How does a small protein get a grip on a site that is partly bare backbone? On this bacterial acylphosphatase, a glycine-rich loop offers main-chain polar groups, while its surroundings mix tyrosines, arginines, a histidine and a few aliphatic side chains. A binder has to replace the water around the polar groups and also fit the greasy surfaces beside them.

The target sequence: MPTRFEVSGLVQGVGYRYYVYRQAARLGVCGYVRNQPDGSVEVVAEGTPDALRELEDLLRRGPAHAQVIRVVRCPIEAVSVGADFRIEV

The starting design, a helical minibinder of 92 residues: DIFELLEKLMSKKELERLKELIEKKANGEASDEELEEMFYGFQDVAVDARKMSKEEREKVIEFIIEEVKSGNYSKENKGQYKEMEEFIKELR

In silico complex, binder last:
């Protein structure tokens, strides 16, 4: 079951989406990341519980120039995310 | 010109910061941290350029590649920036 993370802070325009893409690929996590109109970043991810736990920690850290204020985790309805991880626009 | 295209992809505040970083790089005044900030900002712009027409996207991507190529990155981060440059080239 995929998990949705909503990331708030100074997280757009700082390479956050590419950062997430790289981490997800390394962890074998499928899903997507995208910017939201309110300035937040949405991450939808599916993987092993250990991979998702590690991903959440990485989301809270962010790349060097991001300022992550909050990461909110919520489950979403079962949706196929496919076999890869993508940056959505 | 190129900054008119960039205005379609980012806020005014983000664009003014990016212009500042580009100028600091050109003057040799950018810190390693500022070069990294500039590069990550360009990464976001390159991703968002996929929303544009092919002609506009190619102009934006080519500009970004040229600015990234002229950066003087630390030895520790050189491989990471090369990997990011290759990702940006794939977005053309």
């Amino acid at each position: 079951m995929p998990t949705r993370f909503e990331v708030s802070g100074l997280v757009q325009g700082v390479g956050y989406r590419y950062y997430v893409y790289r981490q997800a690929a390394r962890l074998g996590v499928c899903g997507y990341v995208r910017n939201q109109p309110d300035g937040s970043v949405e991450v939808v991810a599916e993987g092993t519980p250990d991979a998702l736990r590690e991903l959440e920690d990485l989301l809270r850290r962010g790349p060097a120039h991001a300022q992550v204020i909050r990461v909110v985790r919520c489950p979403i309805e079962a949706v196929s995310v496919g076999a890869d991880f993508r940056i959505e626009v | 010109d190129i900054f008119e295209l960039l205005e379609k992809l980012m806020s005014k505040k983000e664009l003014e910061r990016l212009k500042e970083l580009i100028e600091k790089k050109a003057n040799g005044e950018a810190s390693d941290e500022e070069l990294e900030e500039m590069f990550y900002g360009f990464q976001d712009v390159a991703v968002d350029a996929r929303k544009m027409s092919k002609e506009e996207r190619e102009k934006v991507i080519e500009f970004i590649i040229e600015e990234v190529k002229s950066g003087n990155y630390s030895k520790e981060n050189k491989g990471q920036y090369k990997e990011m440059e290759e990702f940006i080239k794939e977005l053309r």

Every structure here is predicted, and every outcome comes from scoring the modelled interface, so nothing has been measured. At the start, the binder's helix 3 runs past the target's G13–G15 loop, R17 and H65, while helix 5 lies against the target's Y18, Y21 and R22. Each variant is built on, and compared with, the current lead, the best design so far.

## Charges on two helices

E37Q/Q80R/E83K is predicted to bind worse than the start. The binder's E37 packs on the target's H65 and forms a backbone hydrogen bond to it, E83 pairs with the target's R22, and Q80 grazes that same arginine. The variant has no reliable pose, so its contacts are unknown. Two new positive charges near R22 may repel it.

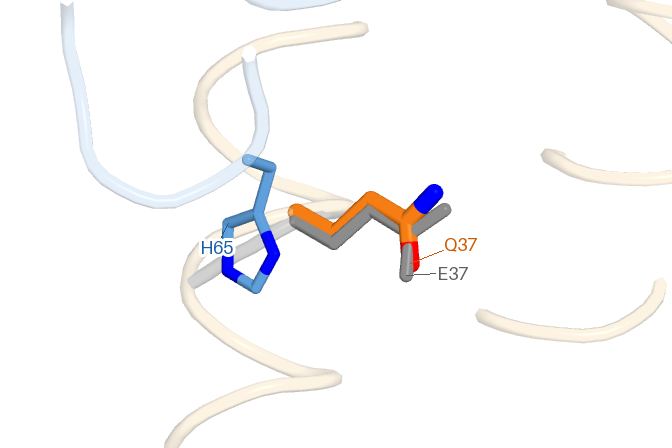
E37Q beside the target's H65, with the old side chain in gray, the new one in orange and target residues in blue. Only one of the repeated predictions is pictured each time, with dashes for its possible hydrogen bonds; the text goes by what most predictions agree on, which may be fewer bonds.

## Rearranging the bulk

Y40T/M84W/F87G leaves predicted binding about the same, so the start remains the current lead. T40 loses the backbone hydrogen bond Y40 makes to the target's G15, W84 slips off the target's Y18, and G87 gives up nearly all of the phenylalanine's packing. The binder's L91 moves onto Y18, which may compensate.

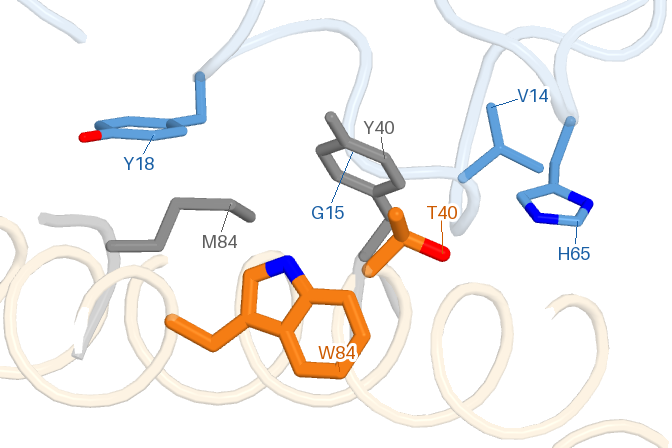
Y40T and M84W with the target's V14, G15, Y18 and H65.

## A ring and an acid trade places

E37F/F87E is a better predicted binder and becomes the current lead. F37 packs on the target's H65, a natural partner for an aromatic ring. E87 drops the contacts with the target's Y21 and I87 but keeps Y18 and gains a salt bridge to R22. Elsewhere on the binder, E36 now hydrogen-bonds to H65, while E90 and L91 engage Y18 as M84 lets go. Either mutation could be responsible.

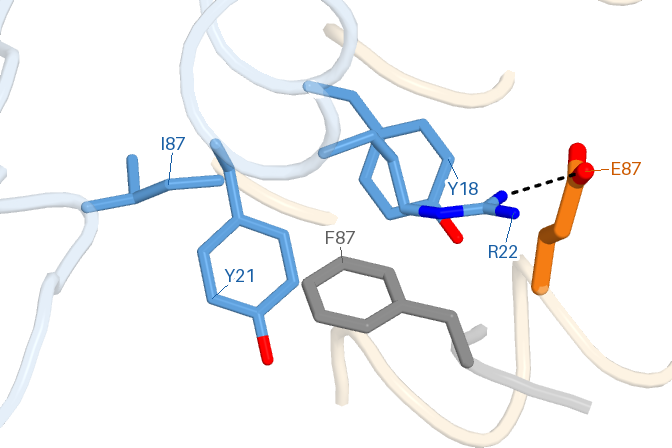
F87E among the target's Y18, Y21, R22 and I87.

## Facing the glycine loop

G41N/D44V/E56K is predicted to bind far worse, and the model cannot place it with confidence. In the current lead, D44 hydrogen-bonds to the backbone of the target's G13 and G15 and forms a salt bridge with its R17. Valine can do neither. G41 only brushes the loop and E56 has no steady contact, making D44V the main suspect.

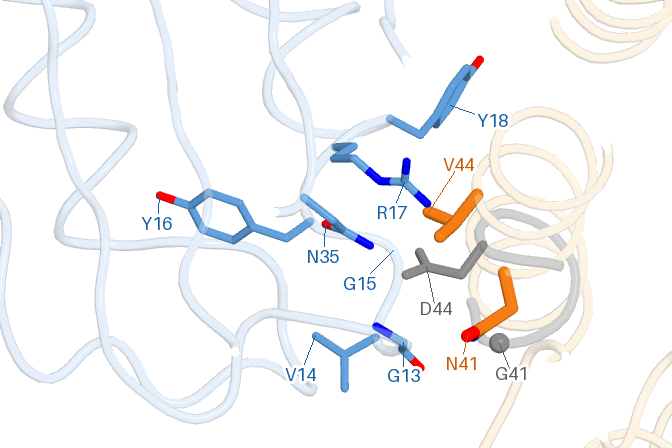
D44V and G41N with the target's G13 to Y18 and N35.

## Positions 22, 41 and 56

I22L/G41N/E56K is superior by the score, and all three mutations carry forward. N41 adds a hydrogen bond to the backbone of the target's G13, and the binder's D44 regains one to V14. An amide suits exposed main chain, so G41N is the likeliest contributor, though L22 and K56 could act from outside the interface. Two of these mutations were also in the previous variant, which sharpens the case against D44V.

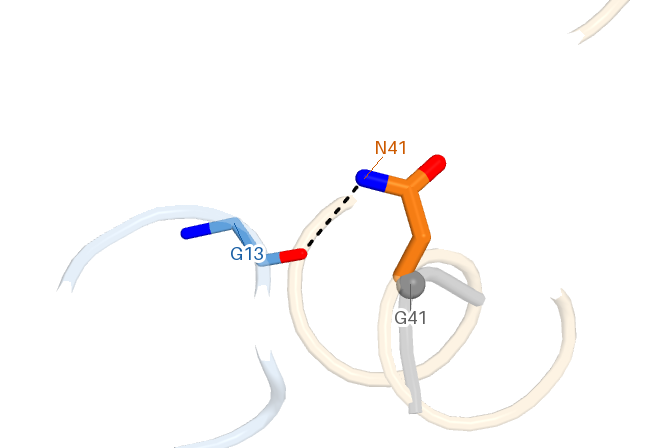
G41N next to the target's G13.

## Aromatics around the histidine

E36Y/F37Y/Y40H is a poorer predicted binder. Y36 packs on the target's A64 and H65 but lacks the glutamate's hydrogen bond, and Y37 stays on H65. H40 only skims the loop, where Y40 packs on the target's V14, G15 and H65 and bonds to G15 through its backbone. The extra ring at 36 apparently cannot cover these losses.

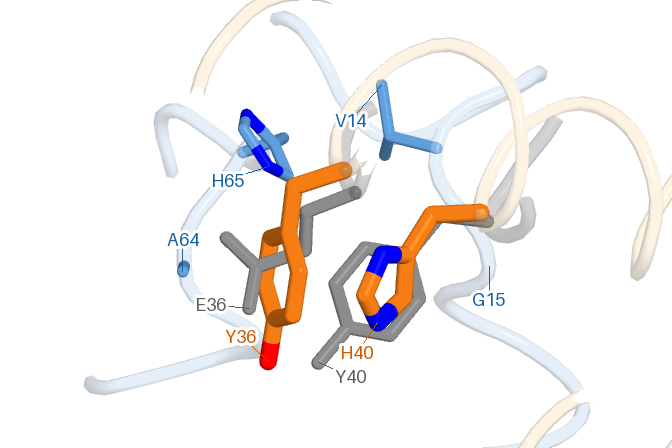
Y40H and E36Y with the target's V14, G15, A64 and H65.

## Three aliphatic side chains

Predicted binding is much worse with V47L/D48I/L91I, which yields no trustworthy pose. In the current lead, V47 sits against the target's R17 and I87, D48 pairs with R17, and L91 rests on the target's Y18. Isoleucine at 48 cannot balance the arginine's charge, and leucine at 47 may crowd it.

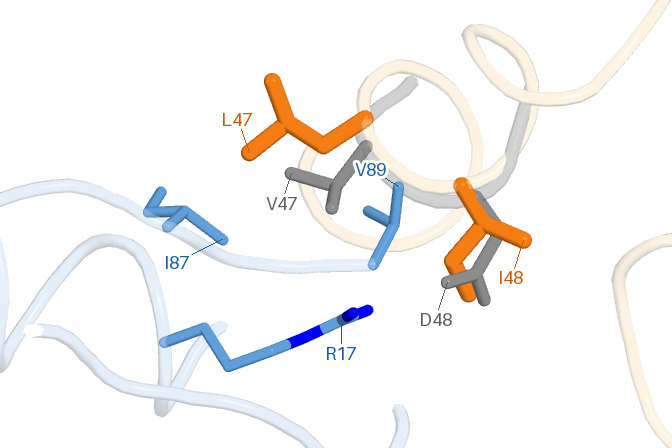
V47L and D48I, laid onto the earlier design's pose, with the target's R17, I87 and V89.

## A shorter acid at the rim

E33D is predicted to be helpful and joins the current lead. This helix 3 position only grazes the target's H65 with either side chain. The gain belongs to this one mutation, but the contacts do not explain it.

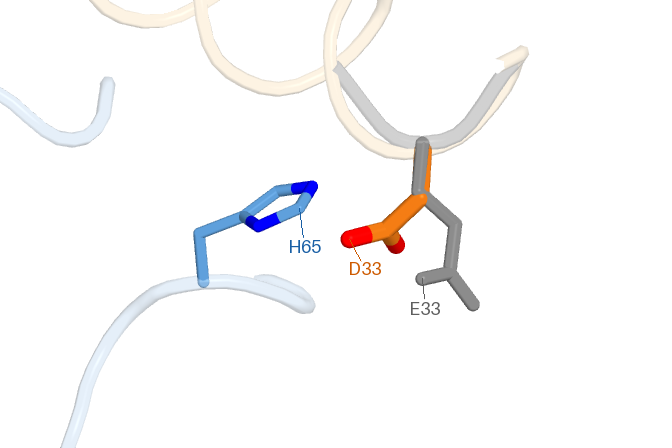
E33D near the target's H65.

## Along helix 3

Y40L/D44V/K51N is far inferior by the score and has no dependable pose. It replaces a ring that packs on the target's V14 and H65, a lysine that lies on the target's V89, and the aspartate that now bonds to all three backbone positions from G13 to G15. Losing the aspartate probably costs the most.

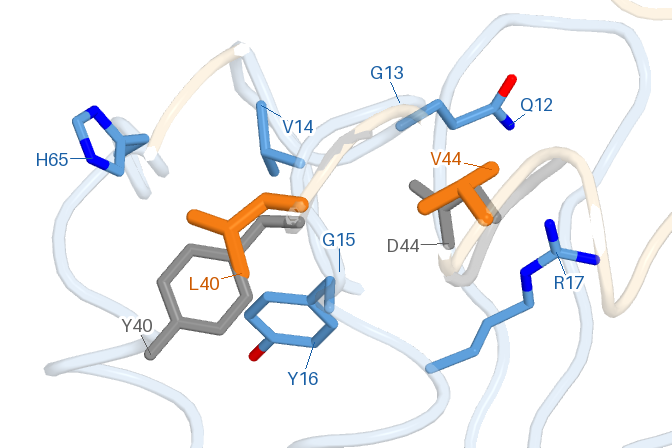
D44V and Y40L, laid onto the earlier design's pose, with the target's Q12 to R17 and H65.

## Three polar substitutions

E14S/F37Y/L91D is a much poorer predicted binder. S14 barely reaches the target's G13. Y37 packs on the target's V14 as well as H65, but the binder's E36 loses its hydrogen bond to H65 and Y40 leaves that ring. D91 abandons the target's Y18, plausibly because a short, charged side chain is a poor cover for an aromatic face.

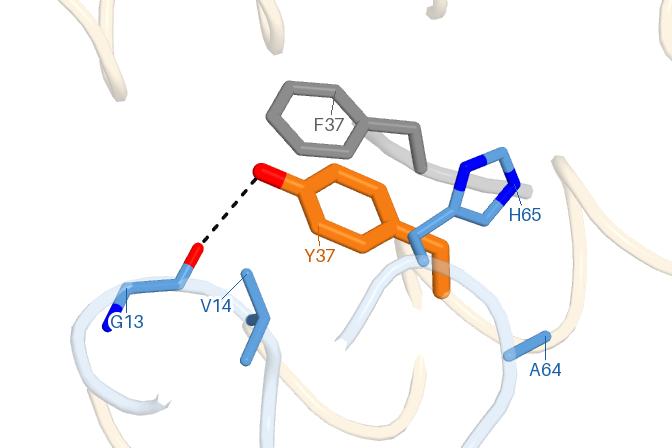
F37Y with the target's G13, V14, A64 and H65.

## Two arginines and a leucine

E14R/Q43L/E90R is predicted to bind much worse. L43 packs on the target's Y18 just as the glutamine does, and R14 merely brushes the target's G13. The clearest loss is at 90, where glutamate hydrogen-bonds to the target's Y18 and Y21 and arginine finds no steady partner. Replacing two acids with bases may also sit badly with a site that carries arginines of its own.

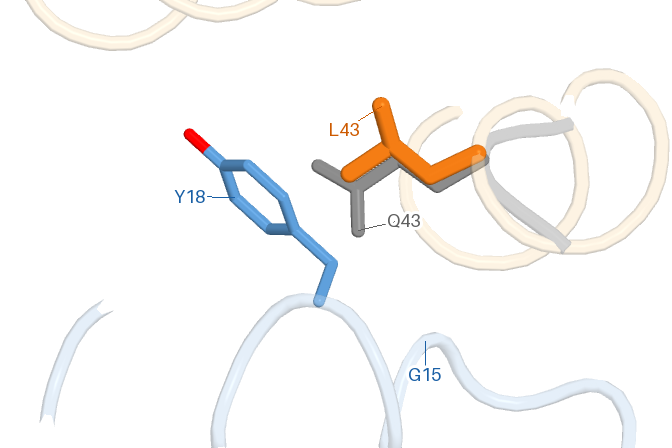
Q43L beside the target's G15 and Y18.

## In a binder loop

M10F is predicted to be very harmful. Neither side chain makes steady contact with the target, so the interface offers no explanation. The rigid ring might disturb the binder's own packing.

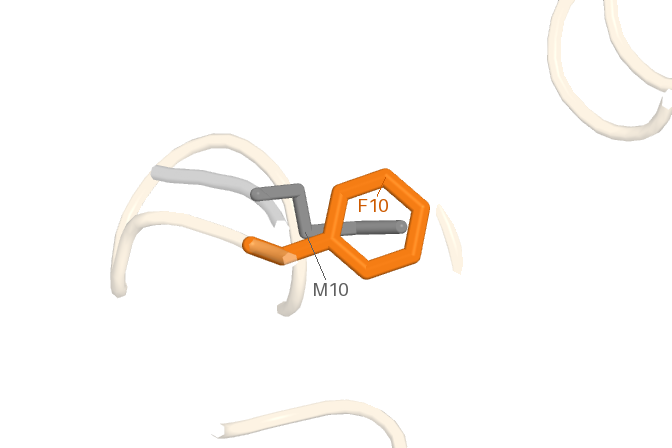
M10F, with no target residue close enough to be drawn.

## Positions 36, 43 and 48

E36L/Q43N/D48R scores as far inferior, and its placement is uncertain. Leucine cannot make E36's hydrogen bond to the target's H65, and asparagine has less reach than Q43 toward the target's Y18. D48R also swaps the salt-bridge partner of the target's R17 for a like charge, a plausible source of repulsion.

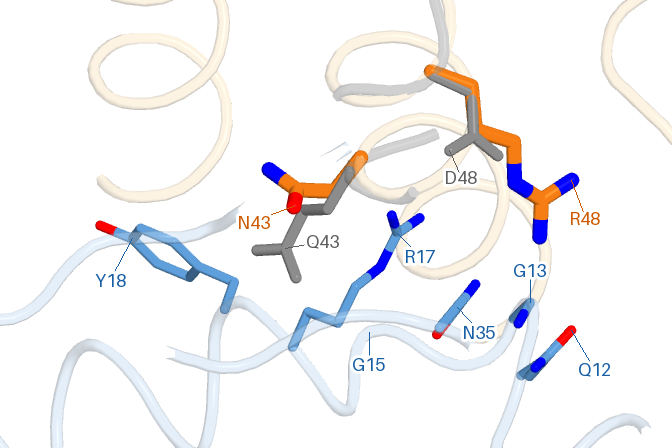
Q43N and D48R, laid onto the earlier design's pose, with the target's Q12, G13, G15, R17, Y18 and N35.

## The middle of helix 3

Y40L/N41H/D44L is a far poorer predicted binder, with no pose the model trusts. It changes both binder side chains that hydrogen-bond to the target's G13, along with the tyrosine on the target's V14. Leucine at 44 has roughly aspartate's branching but none of its polarity, and would probably leave the loop's backbone without a partner.

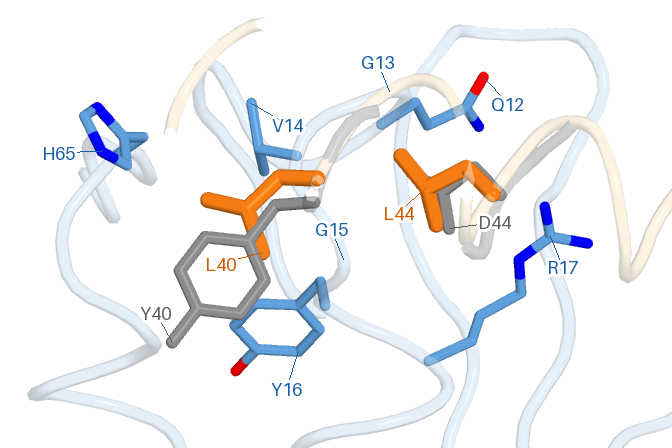
D44L and Y40L, laid onto the earlier design's pose, with the target's Q12 to R17 and H65.

## A tryptophan and two leucines

F37W/D48L/E87L is predicted to bind worse, and the binder shifts on the target. W37 lands on the target's G13 instead of H65. L48 trades the salt bridge with R17 for packing on the target's I87 and V89, while the binder's L87 keeps Y18 but loses R22. The binder's E14 picks up R17, yet E36 and N41 lose their hydrogen bonds. The new contacts seem not to repay the old ones.

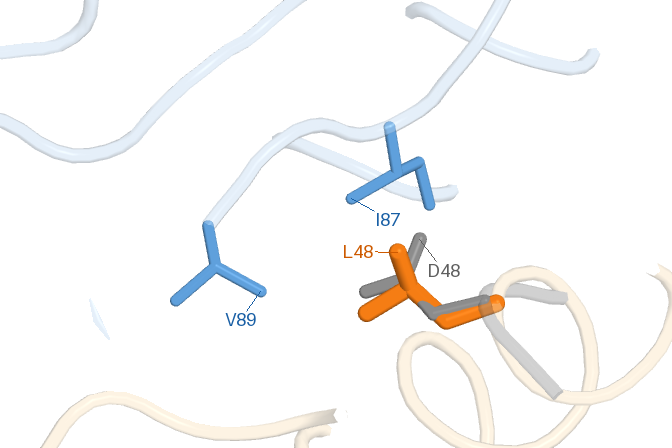
D48L with the target's I87 and V89, the old binder laid onto the new pose.

## Two trims and a charge reversal

With E36D/V47A/E90K, predicted binding is far worse. D36 hardly reaches the target's H65, A47 keeps the target's I87 but loses R17, and K90 makes neither of the glutamate's hydrogen bonds to the target's tyrosines. The binder's D44 also loses hold of G13. With so many losses together, no single mutation can be blamed.

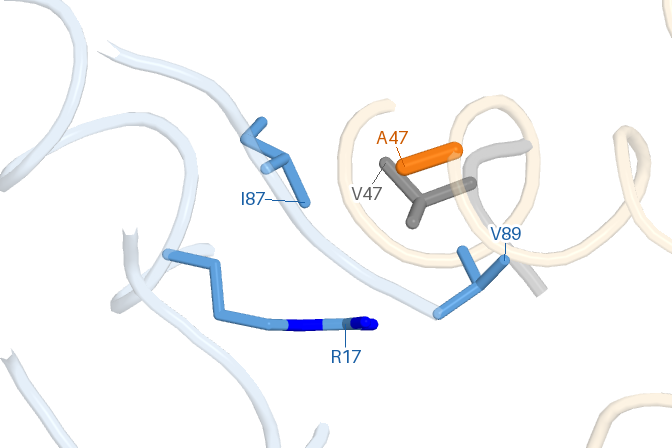
V47A with the target's R17, I87 and V89.

## Along helix 5

E83L/E87I/L91I is predicted to bind better and becomes the current lead. The binder's I87 and I91 both pack on the target's Y18, as their predecessors do, and L83 has no steady contact. The salt bridge from 87 to the target's R22 disappears, so it is dispensable here. A more hydrophobic surface may suit the tyrosine ring, though no new contact accounts for the gain.

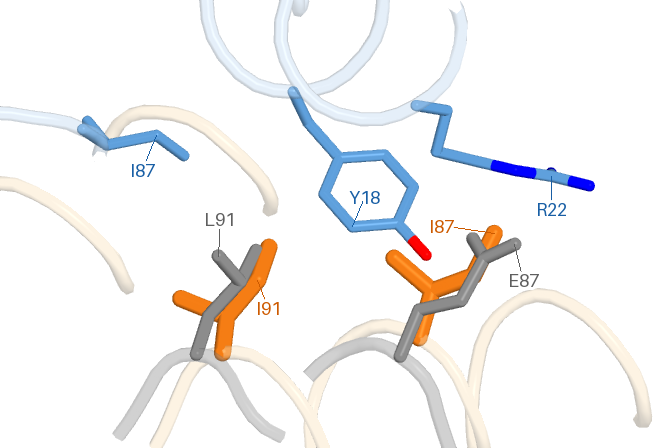
E87I and L91I with the target's Y18, R22 and I87.

## Position 44 alone

D44V by itself is predicted to be severely harmful, leaving no credible pose. Valine cannot bond to the backbone of the target's G13, V14 and G15 or pair with its R17. This isolates what the combinations suggested: the one substitution is enough to undo the modelled complex.

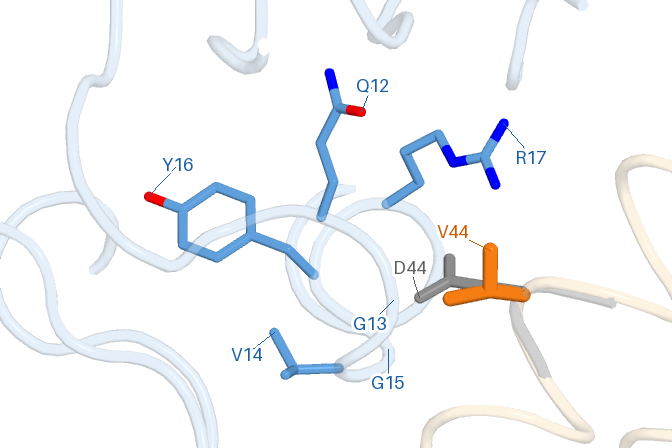
D44V, laid onto the earlier design's pose, with the target's Q12 to R17.

## Position 51 alone

K51N is inferior by the score. N51 still packs on the target's V89, so the contacts leave the result unexplained. Lysine's longer hydrocarbon stem may cover the valine better.

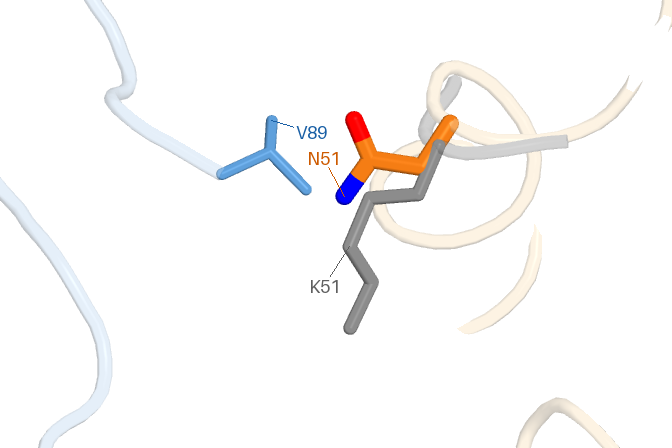
K51N beside the target's V89.

## What the target wants

The best design carries I22L/E33D/E37F/G41N/E56K/E83L/F87I/L91I. It has a confidently modelled interface and is predicted to bind far better than the start.

Its sequence: DIFELLEKLMSKKELERLKELLEKKANGEASDDELEFMFYNFQDVAVDARKMSKEKREKVIEFIIEEVKSGNYSKENKGQYKLMEEIIKEIR

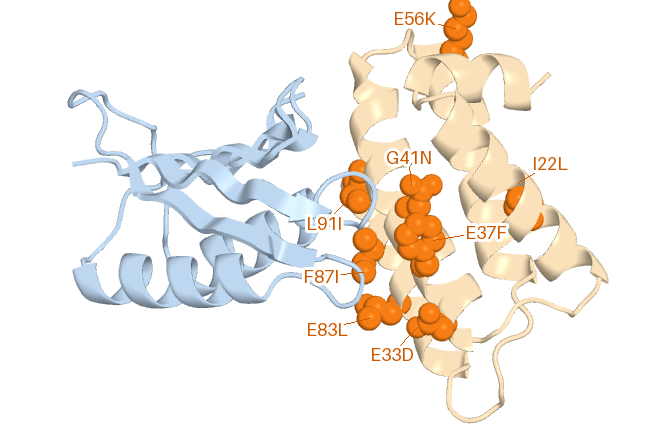
The final complex, with the target in pale blue, the binder in pale orange and side chains that differ from the start as orange spheres.

Above all, the predictions favor aspartate at binder position 44, where one carboxylate serves both the target's G13–G15 backbone and its R17. Asparagine at 41 adds a bond to that loop, and D48 gives R17 a second acid, with V47 packed alongside. Every variant that replaces D44 or D48 fares worse, although only D44 is tested alone.

Around the target's H65, the favored binder residues are a hydrogen-bonding glutamate at 36, phenylalanine at 37 and tyrosine at 40, though one variant tolerates threonine at 40. The target's Y18 is best served by isoleucines at 87 and 91, Q43 nearby and a glutamate at 90 for hydrogen bonding. Most of these preferences are inferred from grouped mutations. Single mutations support aspartate over glutamate at 33 and lysine over asparagine at 51, which joins R50 on the target's V89.

The predictions argue against hydrophobic replacements for the acids facing the loop and R17, against new positive charges near the target's arginines and tyrosines, and against phenylalanine at binder position 10, even though it lies outside the interface.